Target, a MoaD/ThiS family protein from Micrococcales: MPQIRVRFFAAAREAFGTKESTAAASTIDELMTTLTKDASTEATTVISRSSFLVNAVAATDPQAPLSEGDTVDVLPPFAGG

Starting binder, an antibody Fv: VH: QVQLQESGPGLVKPSETLSLTCTVSGFNIKDYFIHWVRQAPGKGLEWLGVIEYLGDATYNTPFTSRLTISVDTSKNQFSLKLSSVTAADTAVYYCARGGWDYMDHWGQGTLVTVSS VL: EIVLTQSPDFQSVTPKEKVTITCRASQSVSKLLHWYQQKPDQSPKLLIKHASTLESGIPSRFSGSGSGTDFTLTINSLEAEDAATYYCQQSMRPPWTFGQGTKLEIK

Here is the predicted structure of the unmutated complex.
Amino acid sequence: MPQIRVRFFAAAREAFGTKESTAAASTIDELMTTLTKDASTEATTVISRSSFLVNAVAATDPQAPLSEGDTVDVLPPFAGG
Amino acid sequence: QVQLQESGPGLVKPSETLSLTCTVSGFNIKDYFIHWVRQAPGKGLEWLGVIEYLGDATYNTPFTSRLTISVDTSKNQFSLKLSSVTAADTAVYYCARGGWDYMDHWGQGTLVTVSS
Amino acid sequence: EIVLTQSPDFQSVTPKEKVTITCRASQSVSKLLHWYQQKPDQSPKLLIKHASTLESGIPSRFSGSGSGTDFTLTINSLEAEDAATYYCQQSMRPPWTFGQGTKLEIK
């Protein structure tokens, strides 16, 4: 399983209580599962609503493969009108 | 009512630092990203960078050595500093709120002229 | 960086006609393309997000379409107040970039 560097922004950073972490995952869907496994209800909700960047590029396919050492940014949705 | 208001000096001398403040109201800054965009007279829009309320900023590549974007959450204020300015930095500067991706409300903009 | 090229640069238009503005990306941006209107001496205003989603409060005569590299902004029945410059913007890959703009003027 690739080791992924995860960075949390805004509400995700508050919900997870850290600016960054690492996780093993082969896809964005697997990363979401790994990040929420032992997480609070709030953190799980934030992840389920978040967008993701892989190495600064928008992730449009949650099944696309991740590689060892990739950086994934977790970007919560903004409250639009 | 959502409001963003840019402020700062209208005239800056070459080689000095341009400093601007964006004061926001009518929304919770924890829920949004704040972008800075500029527009030279008669020209198009140029994205400068984005920041969120915890202070993590991302900059447009040519500006990484000269540009600092910051936030003071106690004042609902975002700041922009651009060092070593030249005439090419003369522009209207906007702050705008939105998500990471697009900007749904823009300030009125403030013209900064770099005099030679 | 992703370059956005709009067409046309300028168009003189007649009220009530249909107007089409295009935006072409140098590489795929999926649907991560947004449209702004800027009237003279005003700040930009969001019209369309994610290629085709109309922003709240924007008249229904505005619409957007496209995916990948080719995108279109359409004004189905032009009104005089639509005289403005229109910009596309991508958010697929930083830095965010804008097209060069399309200026519409009334004949």

The target site spans strand residues including F9, L53 and L75, a helix bearing R13 and E14, and loops at A10, A56 to T60, and F78 to G81. Binder residues are always marked VH or VL, and unmarked residues are the target's. Numbering is sequential along each chain, without an antibody numbering scheme.

All structures and outcomes here are computed predictions, with no experimental measurement behind them. Each mutant is made from and compared with the reference, the best design so far, initially the starting binder.

## Mutant 1: VH G98→F

Q: VH G98, in CDR-H3, grazes F78. Does VH G98→F make this a better predicted binder?

A: No, a far worse one. No reliable binding pose emerges. Glycine has no side chain, so there may be no room here for a ring.

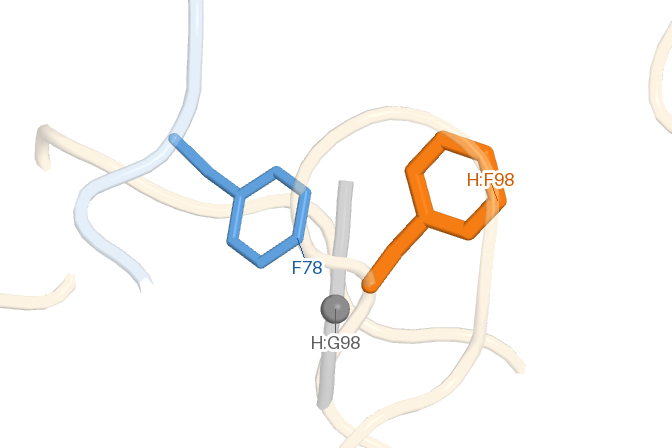
VH G98→F is overlaid on the reference pose near F78, with the old residue gray, the new orange and the target blue. Only one of the repeated predictions is pictured each time, with dashes for its possible hydrogen bonds; the text goes by what most predictions agree on, which may be fewer bonds.

## Mutant 2: VH Y53→W

Q: VH Y53, in CDR-H2, rests against A10 and E14 and hydrogen-bonds to E14. What does VH Y53→W do to predicted affinity?

A: It lowers it, and the pose is uncertain. Tryptophan is bulkier and lacks the hydroxyl that probably suits the E14 carboxylate.

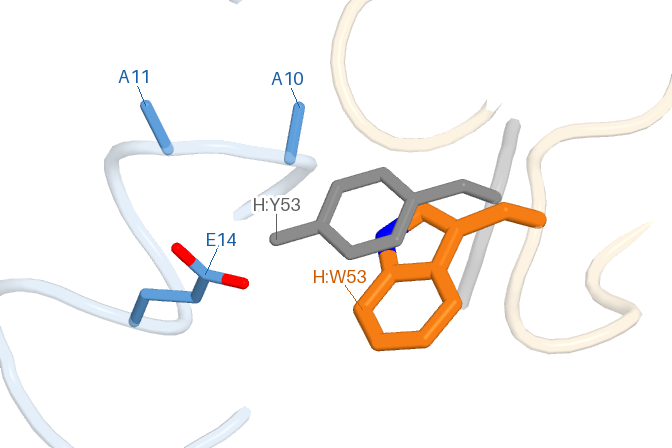
VH Y53→W is shown with A10, A11 and E14.

## Mutant 3: VH G98→D

Q: VH G98 lies at the edge of F78. Should I expect VH G98→D to leave binding intact, or change it?

A: Expect a large change for the worse. The binder cannot be placed reliably. Both an acid and an aromatic ring fare badly here, suggesting a shortage of space.

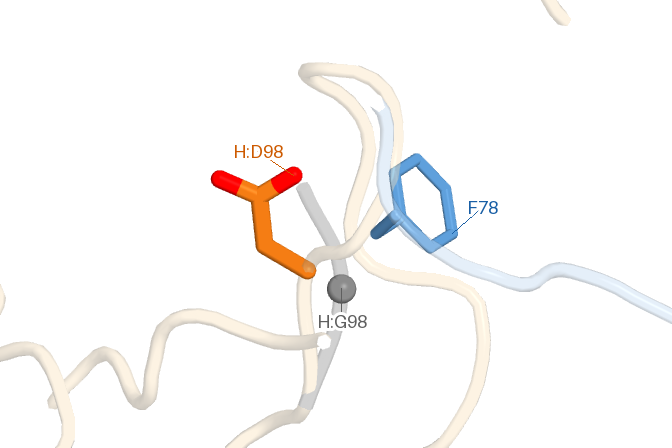
VH G98→D is overlaid on the reference pose near F78.

## Mutant 4: VH D31→I and VL L32→I

Q: VH D31 contacts A79 and shares a backbone hydrogen bond with it, while VL L32 brushes A58 and T60. Do VH D31→I and VL L32→I weaken or strengthen binding?

A: They are predicted to weaken it. With no dependable pose, contacts cannot explain the loss or assign it to either mutation.

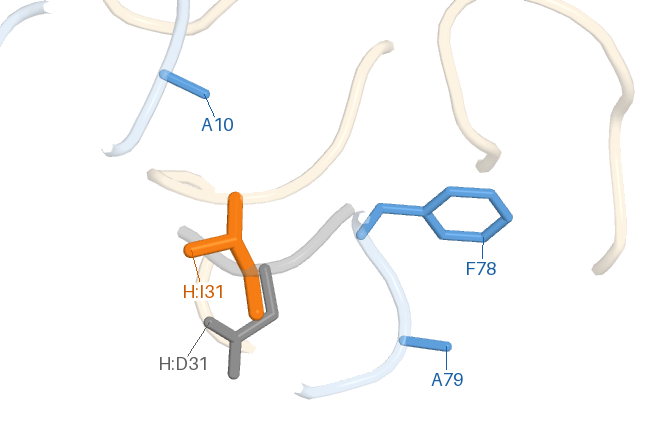
VH D31→I is shown with A10, F78 and A79.

## Mutant 5: VH G98→A and VH Y102→K

Q: In CDR-H3, VH G98 skims F78 and VH Y102 packs against it. Do VH G98→A and VH Y102→K make a better predicted binder?

A: No, a worse one, with an unresolved pose. Lysine may be a poor substitute for a ring beside F78, or alanine may crowd the loop. The pair cannot separate these explanations.

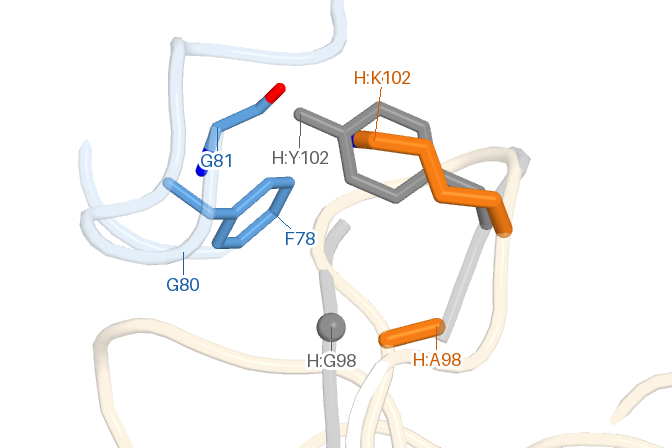
VH G98→A and VH Y102→K are shown with F78, G80 and G81.

## Mutant 6: VH D104→Y

Q: VH D104, also in CDR-H3, has only glancing contact with F78. What does VH D104→Y do to affinity?

A: It lowers computed affinity and leaves the new contacts uncertain. A small polar side chain may suit this spot better than a large ring.

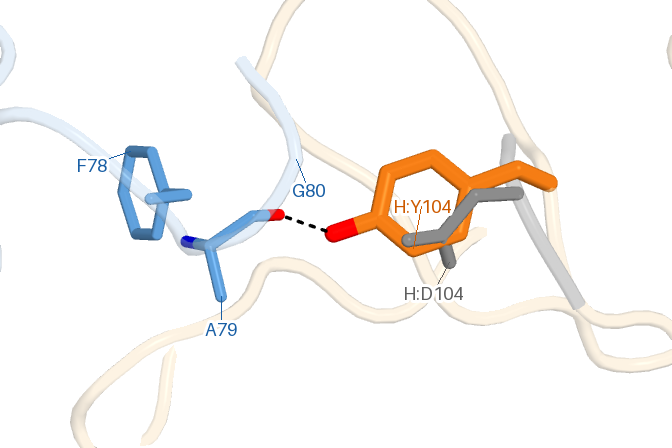
VH D104→Y is shown with F78, A79 and G80.

## Mutant 7: VH L54→Y

Q: VH L54, in CDR-H2, lies against A10 and R13. Should I expect VH L54→Y to leave binding intact, or change it?

A: Expect it to stay about intact, and the reference stands. Tyrosine keeps R13 but loses A10. Elsewhere, salt bridges join VH K30 to E14 and VH E52 to R13, and VH D104 settles against F78. The gains and loss may roughly cancel.

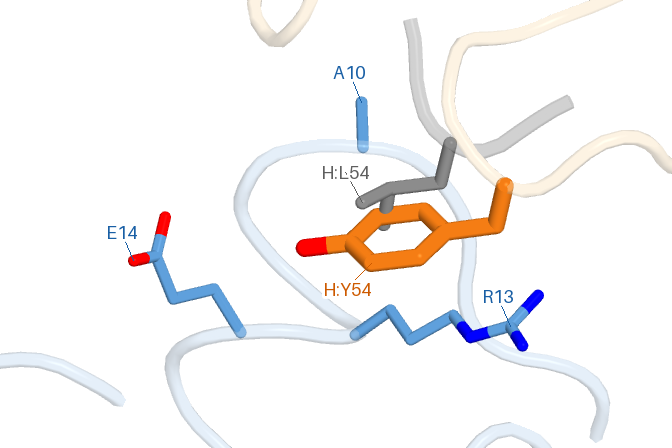
VH L54→Y is shown with A10, R13 and E14.

## Mutant 8: VH L54→D and VL S56→D

Q: VH L54 contacts A10 and R13, while VL S56, in CDR-L2, has no lasting target contact. Do VH L54→D and VL S56→D weaken or strengthen binding?

A: They weaken modelled binding, and no clear pose results. Aspartate might attract R13, but it lacks the nonpolar surface that leucine and tyrosine share. That is a plausible cause, though the VL mutation could contribute.

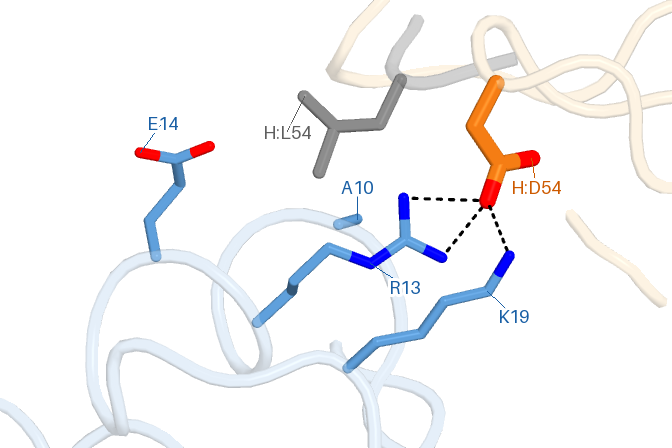
VH L54→D is shown with A10, R13, E14 and K19.

## Mutant 9: VH T58→L

Q: VH T58, in CDR-H2, makes no consistent contact with the target. Does VH T58→L make a better predicted binder?

A: Yes, a far better one, which becomes the reference. Leucine lightly touches R7, F9, L53 and D73. Meanwhile, VH W100 gains packing against S51 and A58 and a hydrogen bond to S51. A longer nonpolar side chain may help seat the binder on the largely hydrophobic strands.

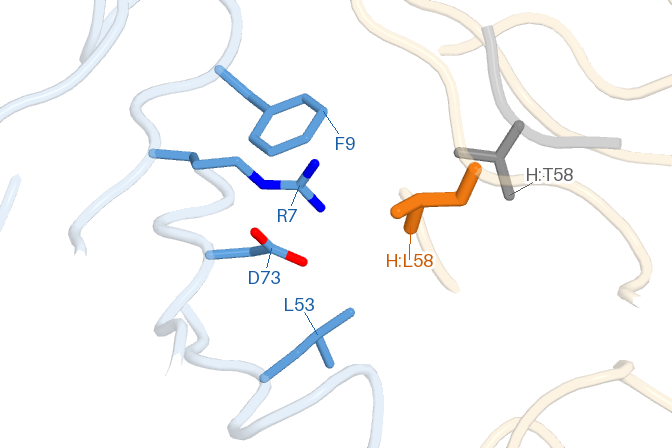
VH T58→L is shown with R7, F9, L53 and D73.

## Mutant 10: VL M92→L

Q: VL M92, in CDR-L3, leans on T60 and shares a backbone hydrogen bond with A58. What does VL M92→L do to predicted affinity?

A: It lowers it. The backbone bond survives, but leucine packs against V57 instead of T60. Methionine's flexible, unbranched chain probably fits better beside T60.

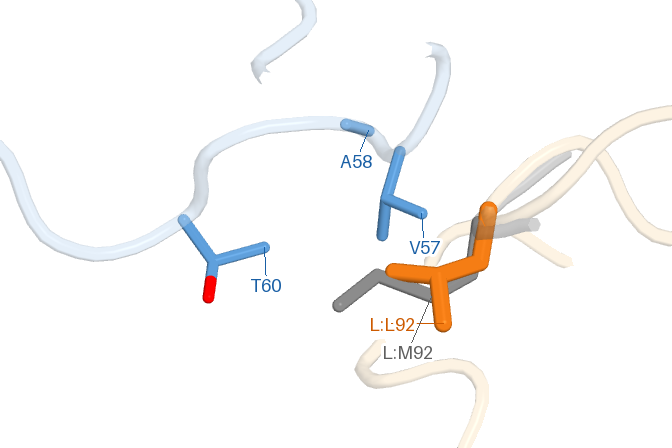
VL M92→L is shown with V57, A58 and T60.

## Mutant 11: VH E52→D and VL S91→L

Q: VH E52 contacts F9 and A10 and hydrogen-bonds to the A10 backbone, while VL S91 grazes A58. Should I expect VH E52→D and VL S91→L to leave binding intact, or change it?

A: Expect a change for the better, and both enter the reference. VH D52 keeps its bond and packing with A10 but no longer packs against F9, and VL L91 still only grazes A58. These contacts do not explain the gain, and neither mutation can be credited alone.

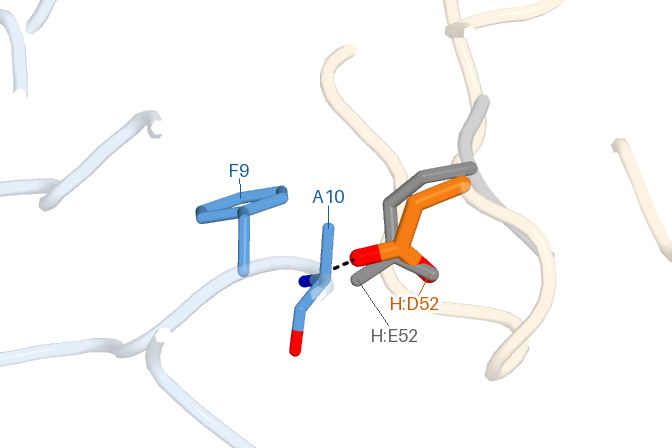
VH E52→D is shown with F9 and A10.

## Mutant 12: VH D56→N and VL M92→Y

Q: VH D56 sits against F9 and R13, forming a salt bridge with R13. VL M92 meets T60 and bonds to the A58 backbone. Do VH D56→N and VL M92→Y weaken or strengthen binding?

A: They weaken predicted binding. VH N56 keeps F9 and hydrogen-bonds to R13 and the F8 backbone, but cannot form a salt bridge. VL Y92 retains the backbone bond while exchanging T60 packing for V57 and A58. Either loss could be responsible.

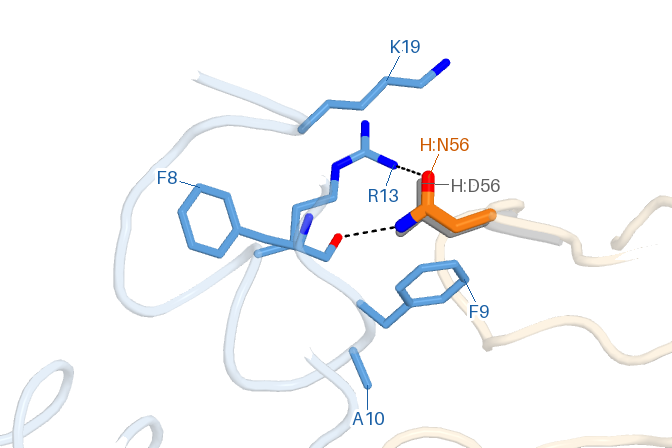
VH D56→N is shown with F8, F9, A10, R13 and K19.

## Mutant 13: VH W100→Y

Q: VH W100, in CDR-H3, covers S51, L53, A58 and L75 and hydrogen-bonds to S51. Does VH W100→Y make a better predicted binder?

A: No, a worse one. Tyrosine still meets S51, L53 and L75, but loses A58 and the hydrogen bond. Tryptophan's indole seems to supply both breadth and a well-placed donor.

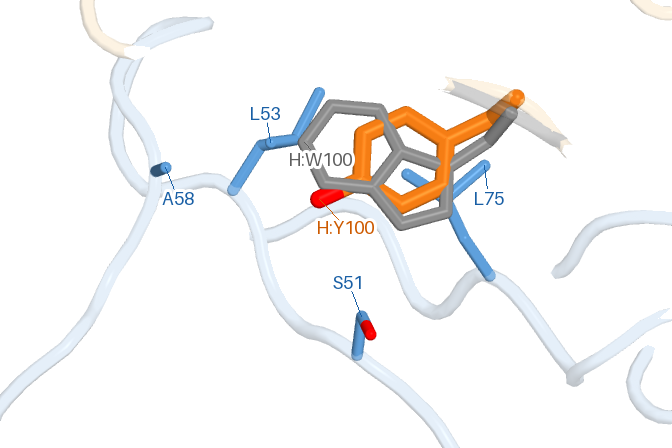
VH W100→Y is shown with S51, L53, A58 and L75.

## Mutant 14: VL P94→L

Q: VL P94, in CDR-L3, rests on A56. What does VL P94→L do to affinity?

A: It raises computed affinity, and this mutant becomes the reference. Leucine keeps the packing and adds a backbone hydrogen bond with A56, although VH D31 stops packing against A79. Proline has no backbone NH, so supplying one likely enables the bond.

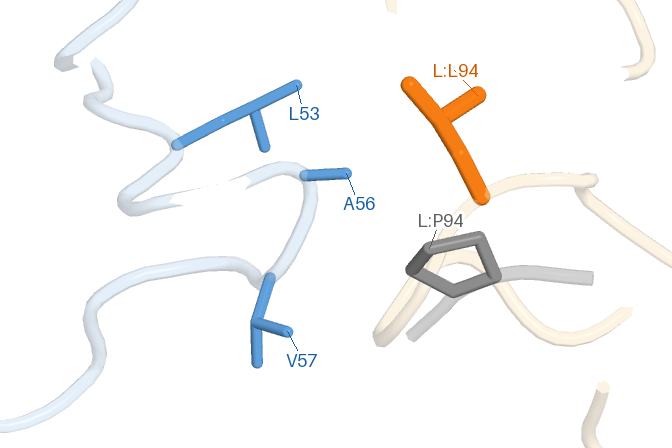
VL P94→L is shown with L53, A56 and V57.

## Mutant 15: VH A57→S

Q: VH A57, in CDR-H2, just reaches F9. Should I expect VH A57→S to leave binding intact, or change it?

A: Expect it to remain essentially intact, and the reference is unchanged. Serine touches F9 just as lightly, so its hydroxyl apparently adds little.

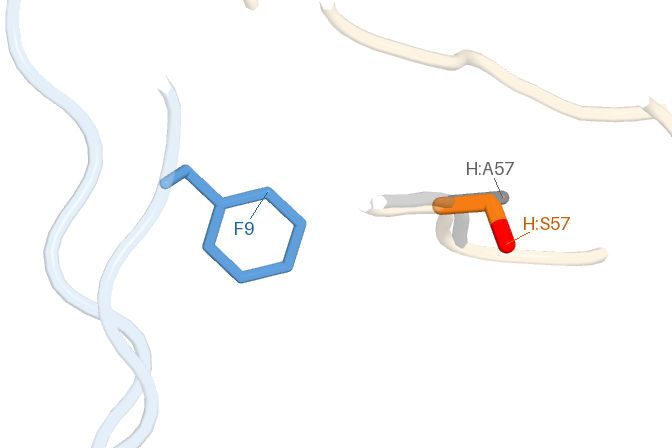
VH A57→S is shown with F9.

## What the predictions favor

The best design carries VH E52→D, VH T58→L, VL S91→L and VL P94→L. It ranks far above the start and has a confidently predicted interface.

Its sequence is: VH: QVQLQESGPGLVKPSETLSLTCTVSGFNIKDYFIHWVRQAPGKGLEWLGVIDYLGDALYNTPFTSRLTISVDTSKNQFSLKLSSVTAADTAVYYCARGGWDYMDHWGQGTLVTVSS VL: EIVLTQSPDFQSVTPKEKVTITCRASQSVSKLLHWYQQKPDQSPKLLIKHASTLESGIPSRFSGSGSGTDFTLTINSLEAEDAATYYCQQLMRLPWTFGQGTKLEIK

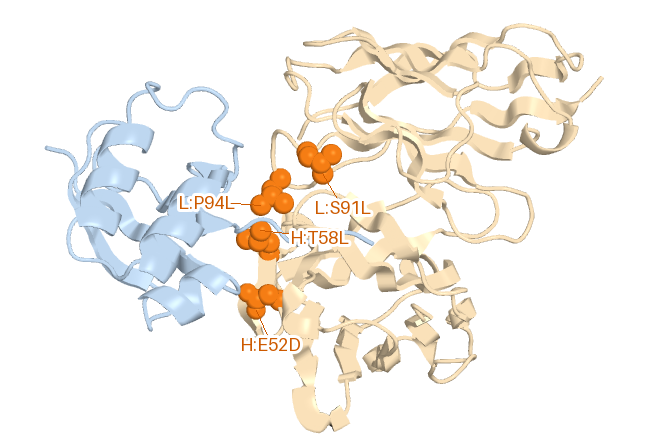
The whole complex shows the target in pale blue, the binder in pale orange and the side chains that differ from the start as orange spheres.

On the target's strands, the predictions favor broad nonpolar coverage: VH F33 and VH L58 against F9 and L75, and VH W100 over L53 and L75, bonded to S51. Around the helix, they favor specific polar partners: VH D52 for the A10 backbone, VH Y53 for E14 and acidic VH D56 for R13, with leucine or tyrosine at VH 54.

The target's loops are held largely through their backbone. VL L94 bonds to A56 and VL M92 to A58, with the methionine also reaching T60. VH Y32, VH Y102 and VH D104 bond to A79, F78 and G81, respectively.

Above all, the predictions favor keeping glycine at VH 98 over a bulky or charged residue. They also argue against tryptophan at VH 53, tyrosine at VH 100 or VH 104, leucine at VL 92 and proline at VL 94.